# Substitutions in a minibinder against a Tdi1 domain protein

The target is the T6SS immunity protein Tdi1 domain-containing protein from Fodinicola feengrottensis.

Target sequence: MGRVDLTKVFPAEVLARALEAWAWVGIGDREPLFTSLFGDVFFRADDGIWVLDILEGTFSLGWDSAAALKAEVDTPEGADRYLLAGLAMAAYEAGIVLGHDEVYGFRVSPVLGGGFDVDNLEAVSLEVLLDFLGQIHEQLHDLPPGTRISGITIKP

Starting binder sequence: QTLYQNLTPEEKRVFMKFLNQMFRAYRELRRAIENGEDADSPEFDLERLFEELQEFLDEIARRRARQ

Computed backbone of the complex, before any changes:
């Protein structure tokens, strides 16, 4: 077995369902291309490559072209920064196998002090992860600091 | 710009603790529904966790209003 593929391509209908909860970020007619092994989604548009960062809940133009993205992630630093290549390789070497519908999720978020190590990874459904995070971020994204929050909900 | 992006690192830690627990309950809820099983327990867990998260975020809002 050679090197680990650092991205996954999902059937268009699976991505469409997973991204329903993210419509509020303004995906529009941008074409999803692939995900990282951790569920971030990369899109083609007329102005370049857009990235949905599912942990931060942000959607932004990352690169002017597919060639620019490729050039960056072909470097070790870019692959690690944008695709978490080191952790992906460690997960592969530890035998954490992703099913066809799965990505790596963090058992304890790195923001919470969870380690960037394989003990902190588990395989989770892409659709469930994206649907959950999309609903949560949607409810929180327009709230100014200090806003009182009521009625947070999530529906399957 | 988002609520999450404006949390302090300590506040983000607590927020993400709630999200991790809610995600686990949400996975169980989805699994129970897909398998035609009783979903009451994971549904109750989600509701409780949402209430706790709301209380946490309200406390943050109150602290910042007092400044």
């Amino acid at each position: 077995m050679g090197r680990v593929d650092l991205t996954k391509v999902f059937p268009a209908e699976v991505l469409a369902r997973a991204l329903e909860a993210w419509a509020w970020v303004g995906i529009g007619d941008r074409e999803p291309l692939f995900t990282s092994l951790f569920g971030d989604v990369f899109f083609r548009a007329d102005d370049g490559i857009w990235v949905l960062d599912i942990l931060e809940g942000t959607f932004s133009l990352g690169w002017d072209s597919a060639a620019a993205l490729k050039a960056e992630v072909d470097t070790p630093e870019g692959a690690d920064r944008y695709l978490l290549a080191g952790l992906a390789m460690a997960a592969y070497e530890a035998g954490i196998v992703l099913g066809h519908d799965e990505v790596y999720g963090f058992r304890v978020s790195p923001v919470l002090g969870g380690g960037f190590d394989v003990d902190n990874l588990e395989a989770v459904s892409l659709e469930v992860l994206l649907d959950f995070l999309g609903q949560i971020h949607e409810q929180l994204h327009d709230l100014p600091p200090g806003t009182r929050i009521s009625g947070i909900t999530i529906k399957p | 710009q988002t609520l999450y992006q404006n949390l302090t690192p300590e506040e983000k830690r607590v927020f993400m603790k709630f999200l991790n627990q809610m995600f686990r309950a949400y996975r169980e809820l989805r699994r129970a529904i897909e398998n035609g099983e009783d979903a009451d327990s994971p549904e109750f867990d989600l509701e409780r966790l949402f209430e706790e998260l709301q209380e946490f975020l309200d406390e943050i809002a109150r602290r910042r209003a007092r400044q």

All structures and effects on binding here are computed, not measured, and reflect how a structure prediction model judges the interface.

## Trial 1: L3F

L3, in the binder's opening loop, rests against target L143 and I149. Would L3F be a step backward?

No, it is a predicted step forward, and it is kept. F3 touches only L143, but neighbouring binder Y4 gains target L112 and H137. The larger ring may help by repositioning the loop.

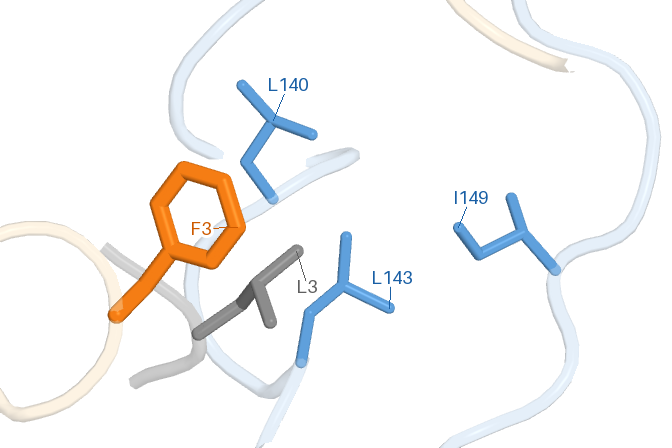
L3F, with the old side chain gray, the new one orange, and target L140, L143 and I149 blue. Only one of the repeated predictions is pictured each time, with dashes for its possible hydrogen bonds; only those that persist from model to model count as bonds in the text.

## Trial 2: F23H

Binder F23, on helix 1, sits among target V124, L129 and F132. Would F23H bind more weakly than the best design so far, or more strongly?

Much more weakly, the prediction says. H23 retains only F132, suggesting that a smaller, polar ring fills this hydrophobic patch poorly. F23 stays.

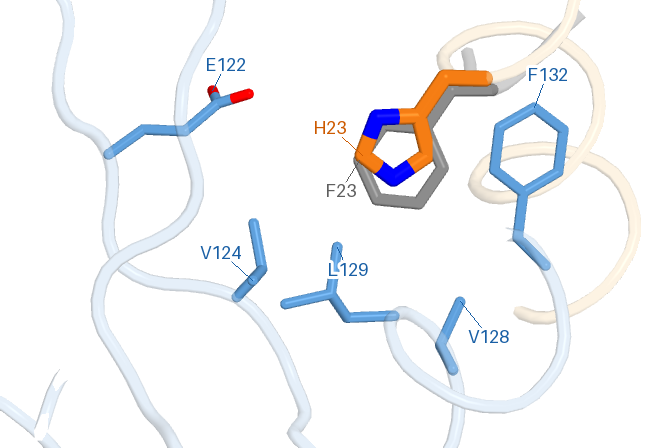
F23H beside target V124, L129 and F132.

## Trial 3: R30M

On binder helix 1, R30 forms salt bridges with target E127 and D131 and touches V128 and P156. Does R30M at least match the best design so far?

No, its predicted binding falls far short, so R30 stays. Methionine preserves the nonpolar contacts but loses both salt bridges, so the charge probably matters.

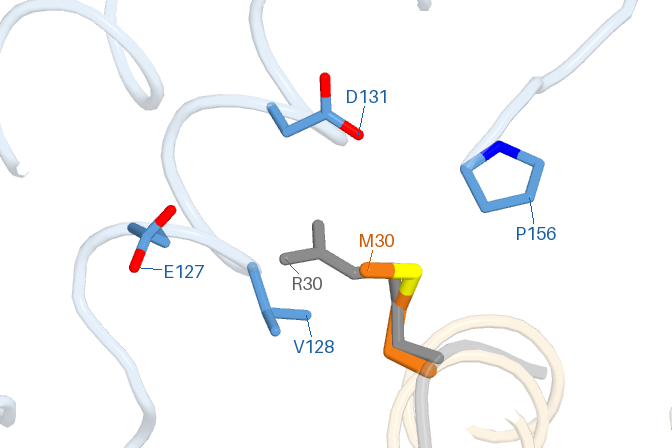
R30M with target E127, V128, D131 and P156.

## Trial 4: M22L

M22, on binder helix 1, lies against target F132. What is the expected affinity change for M22L?

A decrease, so M22 stays. Leucine still touches F132, and the contacts do not explain the loss. Flexible methionine may simply fit the ring better than a branched side chain.

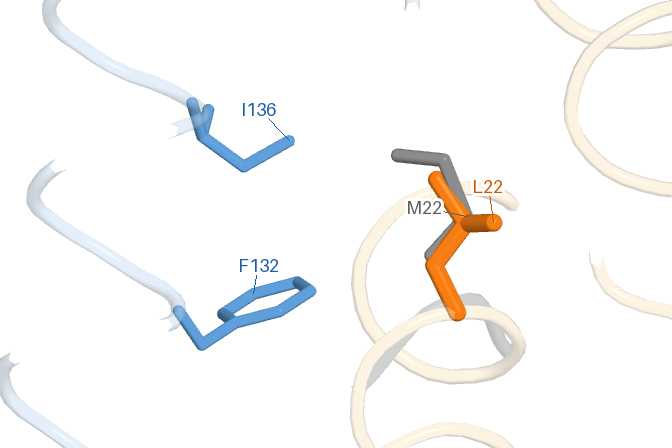
M22L near target F132 and I136.

## Trial 5: F50E

F50, on binder helix 2, contacts target I152. What happens to binding with F50E?

It is predicted to rise sharply, and E50 is carried forward. Glutamate touches target T153 and hydrogen-bonds to the backbone of I154, while binder F15 picks up target I152. This loop's exposed backbone apparently suits a polar partner better than a bulky ring.

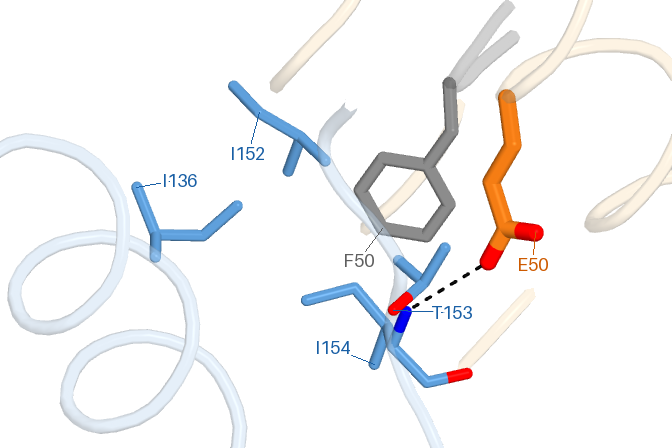
F50E alongside target I152, T153 and I154.

## Trial 6: N20V

N20, on binder helix 1, hydrogen-bonds to the backbone of target R107. Would N20V set the binder back?

No, modelled binding improves, and V20 is kept. Valine only grazes R107, but binder R27 gains a hydrogen bond to the backbone of target A123, and binder R30 meets target P156. The benefit may come indirectly, from how the helix settles.

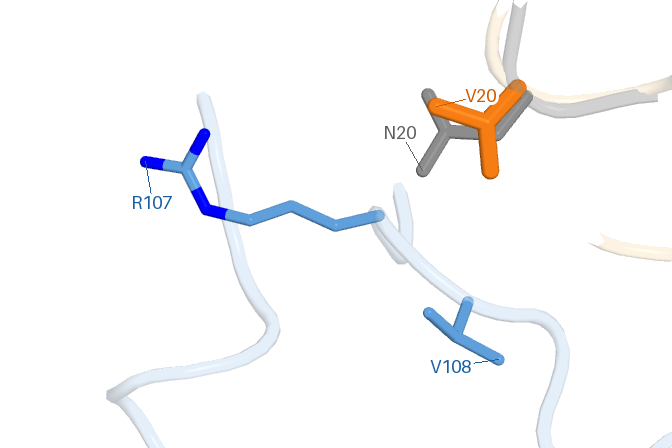
N20V near target R107 and V108.

## Trial 7: Q1A + Y4M + L19M + Q54Y

In the binder's opening loop, Q1 skims the target and Y4 touches target V111, L112, H137 and L140. On the helices, L19 meets target I136, and Q54 hydrogen-bonds to the target backbone at I149 and G151. Would Q1A + Y4M + L19M + Q54Y weaken binding or strengthen it?

Probably neither: the prediction is roughly equal, and the set is not adopted. A1 has no lasting contact, M4 keeps only L112, M19 adds L112, and Y54 trades its hydrogen bonds for contact with target S150 and G151. Gains and losses may cancel.

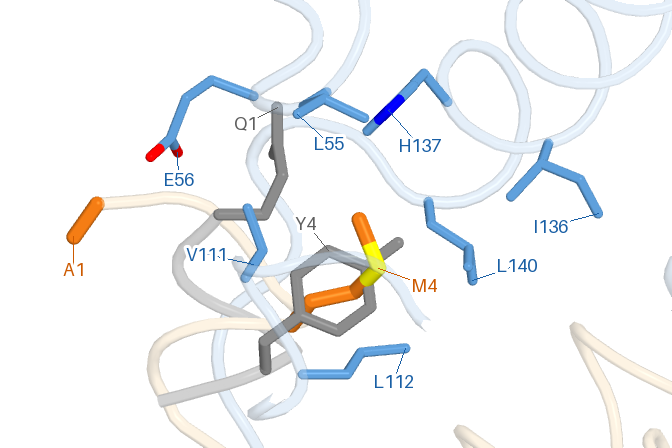
Y4M and Q1A with target V111, L112, H137 and L140.

## Trial 8: V20W

Binder V20 only brushes target R107. Is V20W at least as good as the best design so far?

No, it is predicted to be far worse, so V20 stays. Tryptophan reaches target R107 and E122, but binder R27 loses its hold on target A123 and V124. The large ring plausibly crowds that arginine.

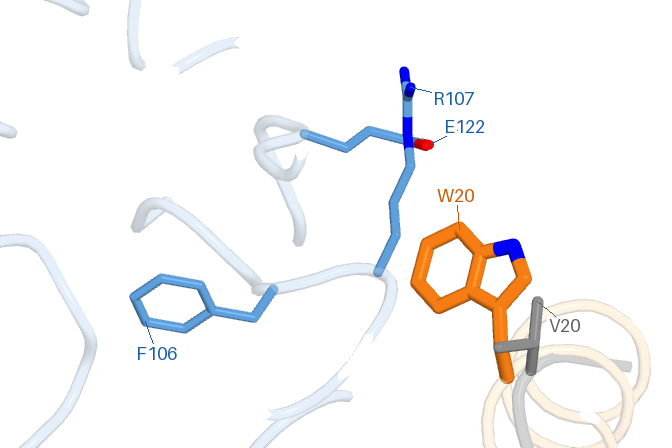
V20W beside target F106, R107 and E122.

## Trial 9: F3Y + F15L + R27E + D58P

Binder F3 now touches target L140 and I149, and F15, on helix 1, touches target L112 and L140. Binder R27 forms a salt bridge with target E122, while D58, on helix 2, grazes I149. What affinity change is expected for F3Y + F15L + R27E + D58P?

A large decrease, and none is kept. Y3 hydrogen-bonds to the backbone of target T147 and L15 trades L140 for I149, but E27 loses the salt bridge, P58 makes no steady contact, and the binder shifts. Charge repulsion from E122 and a proline in a helix are both suspects, though this trial cannot separate them.

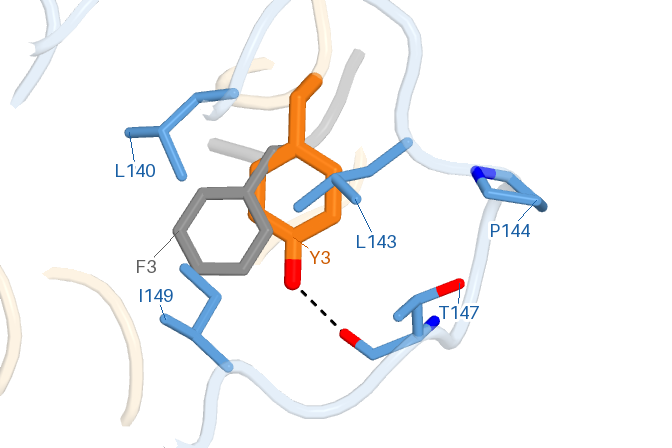
F3Y with target L140, L143, T147 and I149.

## Trial 10: F15W + V20Q + E50L + Q54N

Binder F15 contacts target L112 and L140, and V20 skims target R107. Binder E50 and Q54 hydrogen-bond to the target backbone, E50 at I154 and Q54 at I149 and G151. What happens to binding with F15W + V20Q + E50L + Q54N?

It is predicted to stay put, and the set is left behind. W15 keeps the same partners and Q20 leans on R107. The old hydrogen bonds go, but L50 touches target I152 and N54 bonds to its backbone, which may compensate.

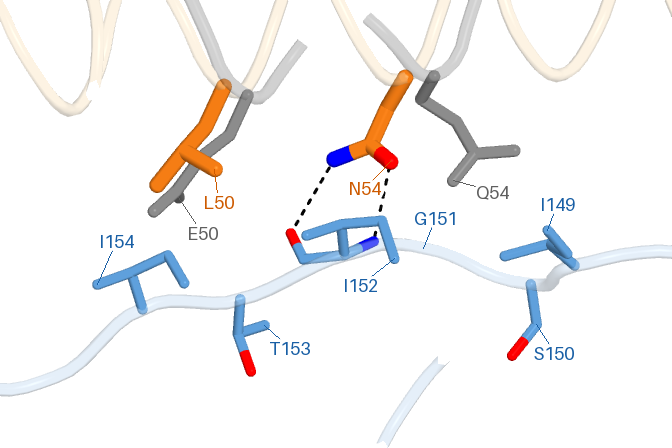
Q54N and E50L along target G151, I152 and I154.

## Trial 11: L19M + M22H + R30K + A61V

Binder L19 and M22 meet target I136 and F132, respectively, and binder R30 pairs with target E127 and D131. A61, on binder helix 2, has no stable partner. Would L19M + M22H + R30K + A61V be a step backward?

Yes, predicted binding worsens greatly, and the set is dropped. M19 adds target L112 and F132, H22 keeps F132, and V61 reaches target R148. However, K30 makes neither salt bridge, and binder Y26 loses its hydrogen bond to the backbone of target K155. The lost bridges echo R30M, although H22 could also contribute.

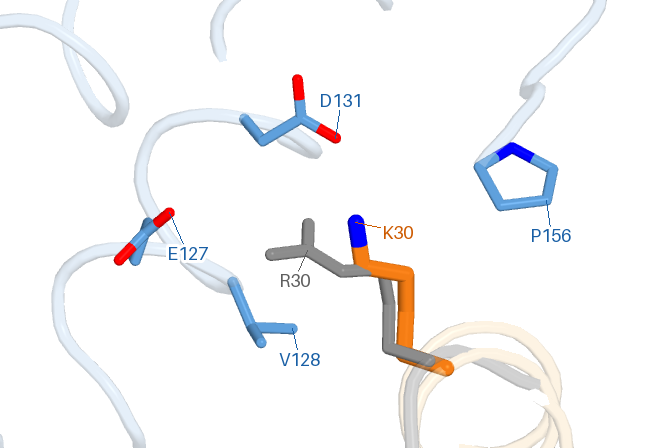
R30K with target E127, D131 and P156.

## Trial 12: M16D

M16, on binder helix 1, lies against target V108 and L112. Would M16D bind more weakly or more strongly?

Probably neither; computed binding is about equal, and M16 stays. Aspartate touches the same residues despite its charge, suggesting a tolerant, partly exposed position.

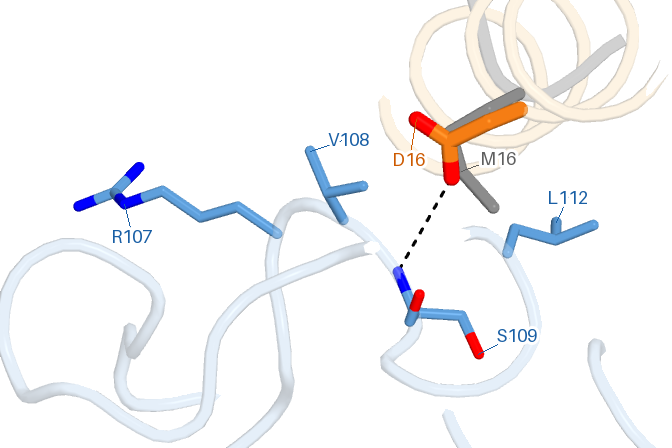
M16D near target V108 and L112.

## Trial 13: E50W

Binder E50 touches target T153 and hydrogen-bonds to the backbone of I154. Does E50W clear the bar set by the best design so far?

No, it falls far short in the prediction, so E50 stays. Tryptophan spreads over target I136, Q139, I149, G151 and I152, but the hydrogen bond disappears and binder L53 loses target I152. Since leucine is tolerated here alongside other substitutions, aromatic bulk may matter as much as the missing bond.

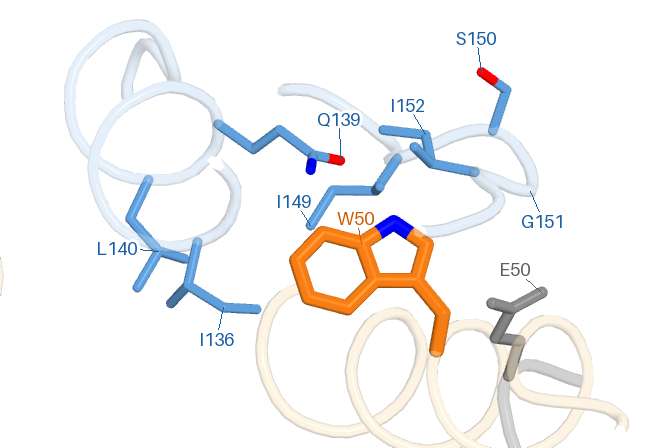
E50W among target I136, Q139, I149 and I152.

## Trial 14: M22R

Binder M22 rests on the ring of target F132. What is the expected affinity change for M22R?

A large decrease, and M22 is retained. The binder cannot be placed reliably, so there are no new contacts to interpret. Burying a charge against this hydrophobic surface is a plausible cause.

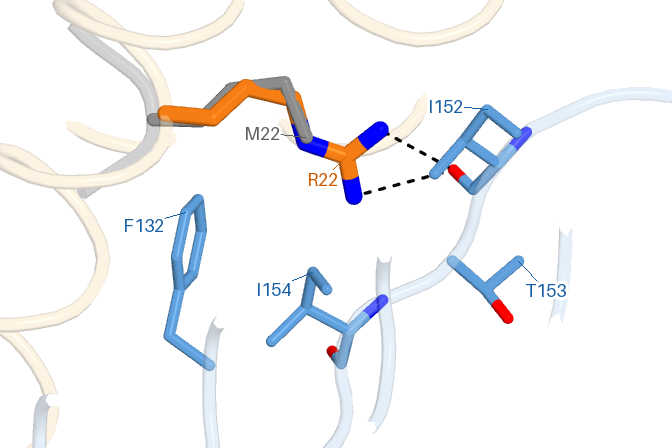
M22R with target F132, I152 and I154.

## Trial 15: Y4L + R13A + Q54V + D58N

Binder Y4 touches target V111, L112, H137 and L140, while R13, on helix 1, has no lasting contact. Binder Q54 bonds to the target backbone at I149 and G151, and D58 brushes I149. What happens to binding with Y4L + R13A + Q54V + D58N?

It is predicted to go up, and all four are kept. L4 retains only L140, and A13 stays clear of the target. V54 nestles against target I149, G151 and I152, while N58 touches target R148 and hydrogen-bonds to the I149 backbone. Binder F3 also gains a backbone-to-backbone hydrogen bond with target L143. A closer fit along this target loop may explain the gain, but no single substitution can be credited.

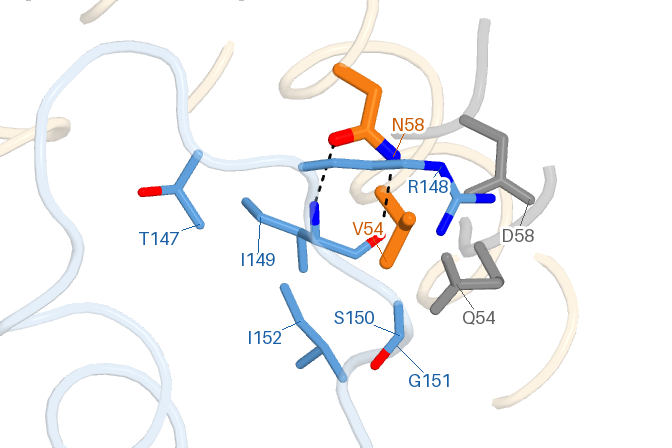
Q54V and D58N along target R148, I149, G151 and I152.

## Trial 16: L4R + L19A + V20N + F23Y

Binder L4, L19 and V20 touch target L140, I136 and F106, respectively. Binder F23 sits among target F106, V124, V128, L129 and F132. Would L4R + L19A + V20N + F23Y be a step backward?

Yes, a large one in modelled binding, and the set is discarded. R4 hydrogen-bonds to target H137, but A19 and N20 make only glancing contacts, and Y23 keeps just L129 and F132. The combined loss of hydrophobic contact is the likely cause.

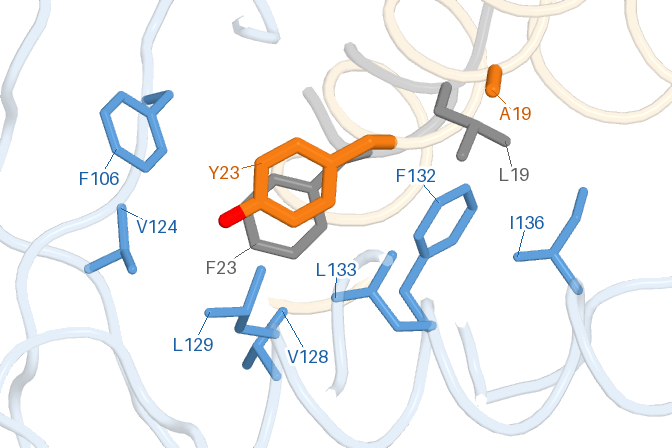
F23Y and L19A with target F106, L129, F132 and I136.

## The resulting design

The best design overall comes from trial 15 and carries L3F + Y4L + R13A + N20V + F50E + Q54V + D58N. It is predicted to bind far better than the start, with a confidently modelled interface.

Final sequence: QTFLQNLTPEEKAVFMKFLVQMFRAYRELRRAIENGEDADSPEFDLERLEEELVEFLNEIARRRARQ

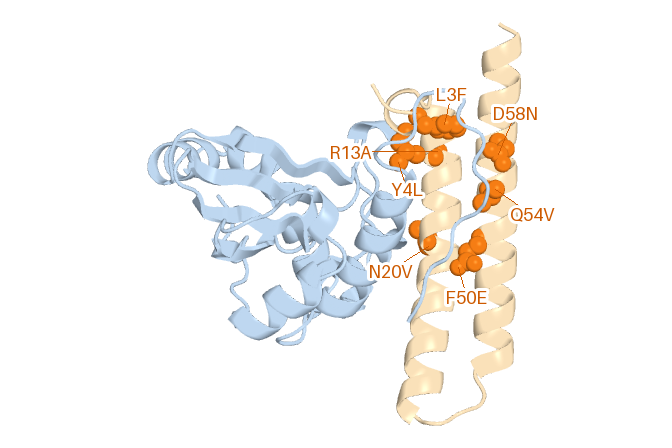
The final complex, with the target pale blue, the binder pale orange and the substituted side chains as orange spheres.

## What this target wants from a binder

On binder helix 1, the predictions favor a hydrophobic face, with L19, M22 and F23 covering the patch around target F132 and I136. Beside it, they favor arginines at 27 and 30 to pair with target E122 and D131. Binder Y26, never substituted, hydrogen-bonds to target D131 and the K155 backbone. Compact valine suits position 20, while position 16 tolerates a charge.

Along the target loop from L143 to I154, they favor phenylalanine at binder position 3, a backbone-bonding glutamate at 50 and, as part of a group, valine at 54 and asparagine at 58.

They disfavor large aromatic side chains at binder positions 20 and 50, leucine or arginine at 22, histidine at 23, and loss of arginine at 30. An acid at 27 and a proline at 58 also look risky, though they appear only in combination.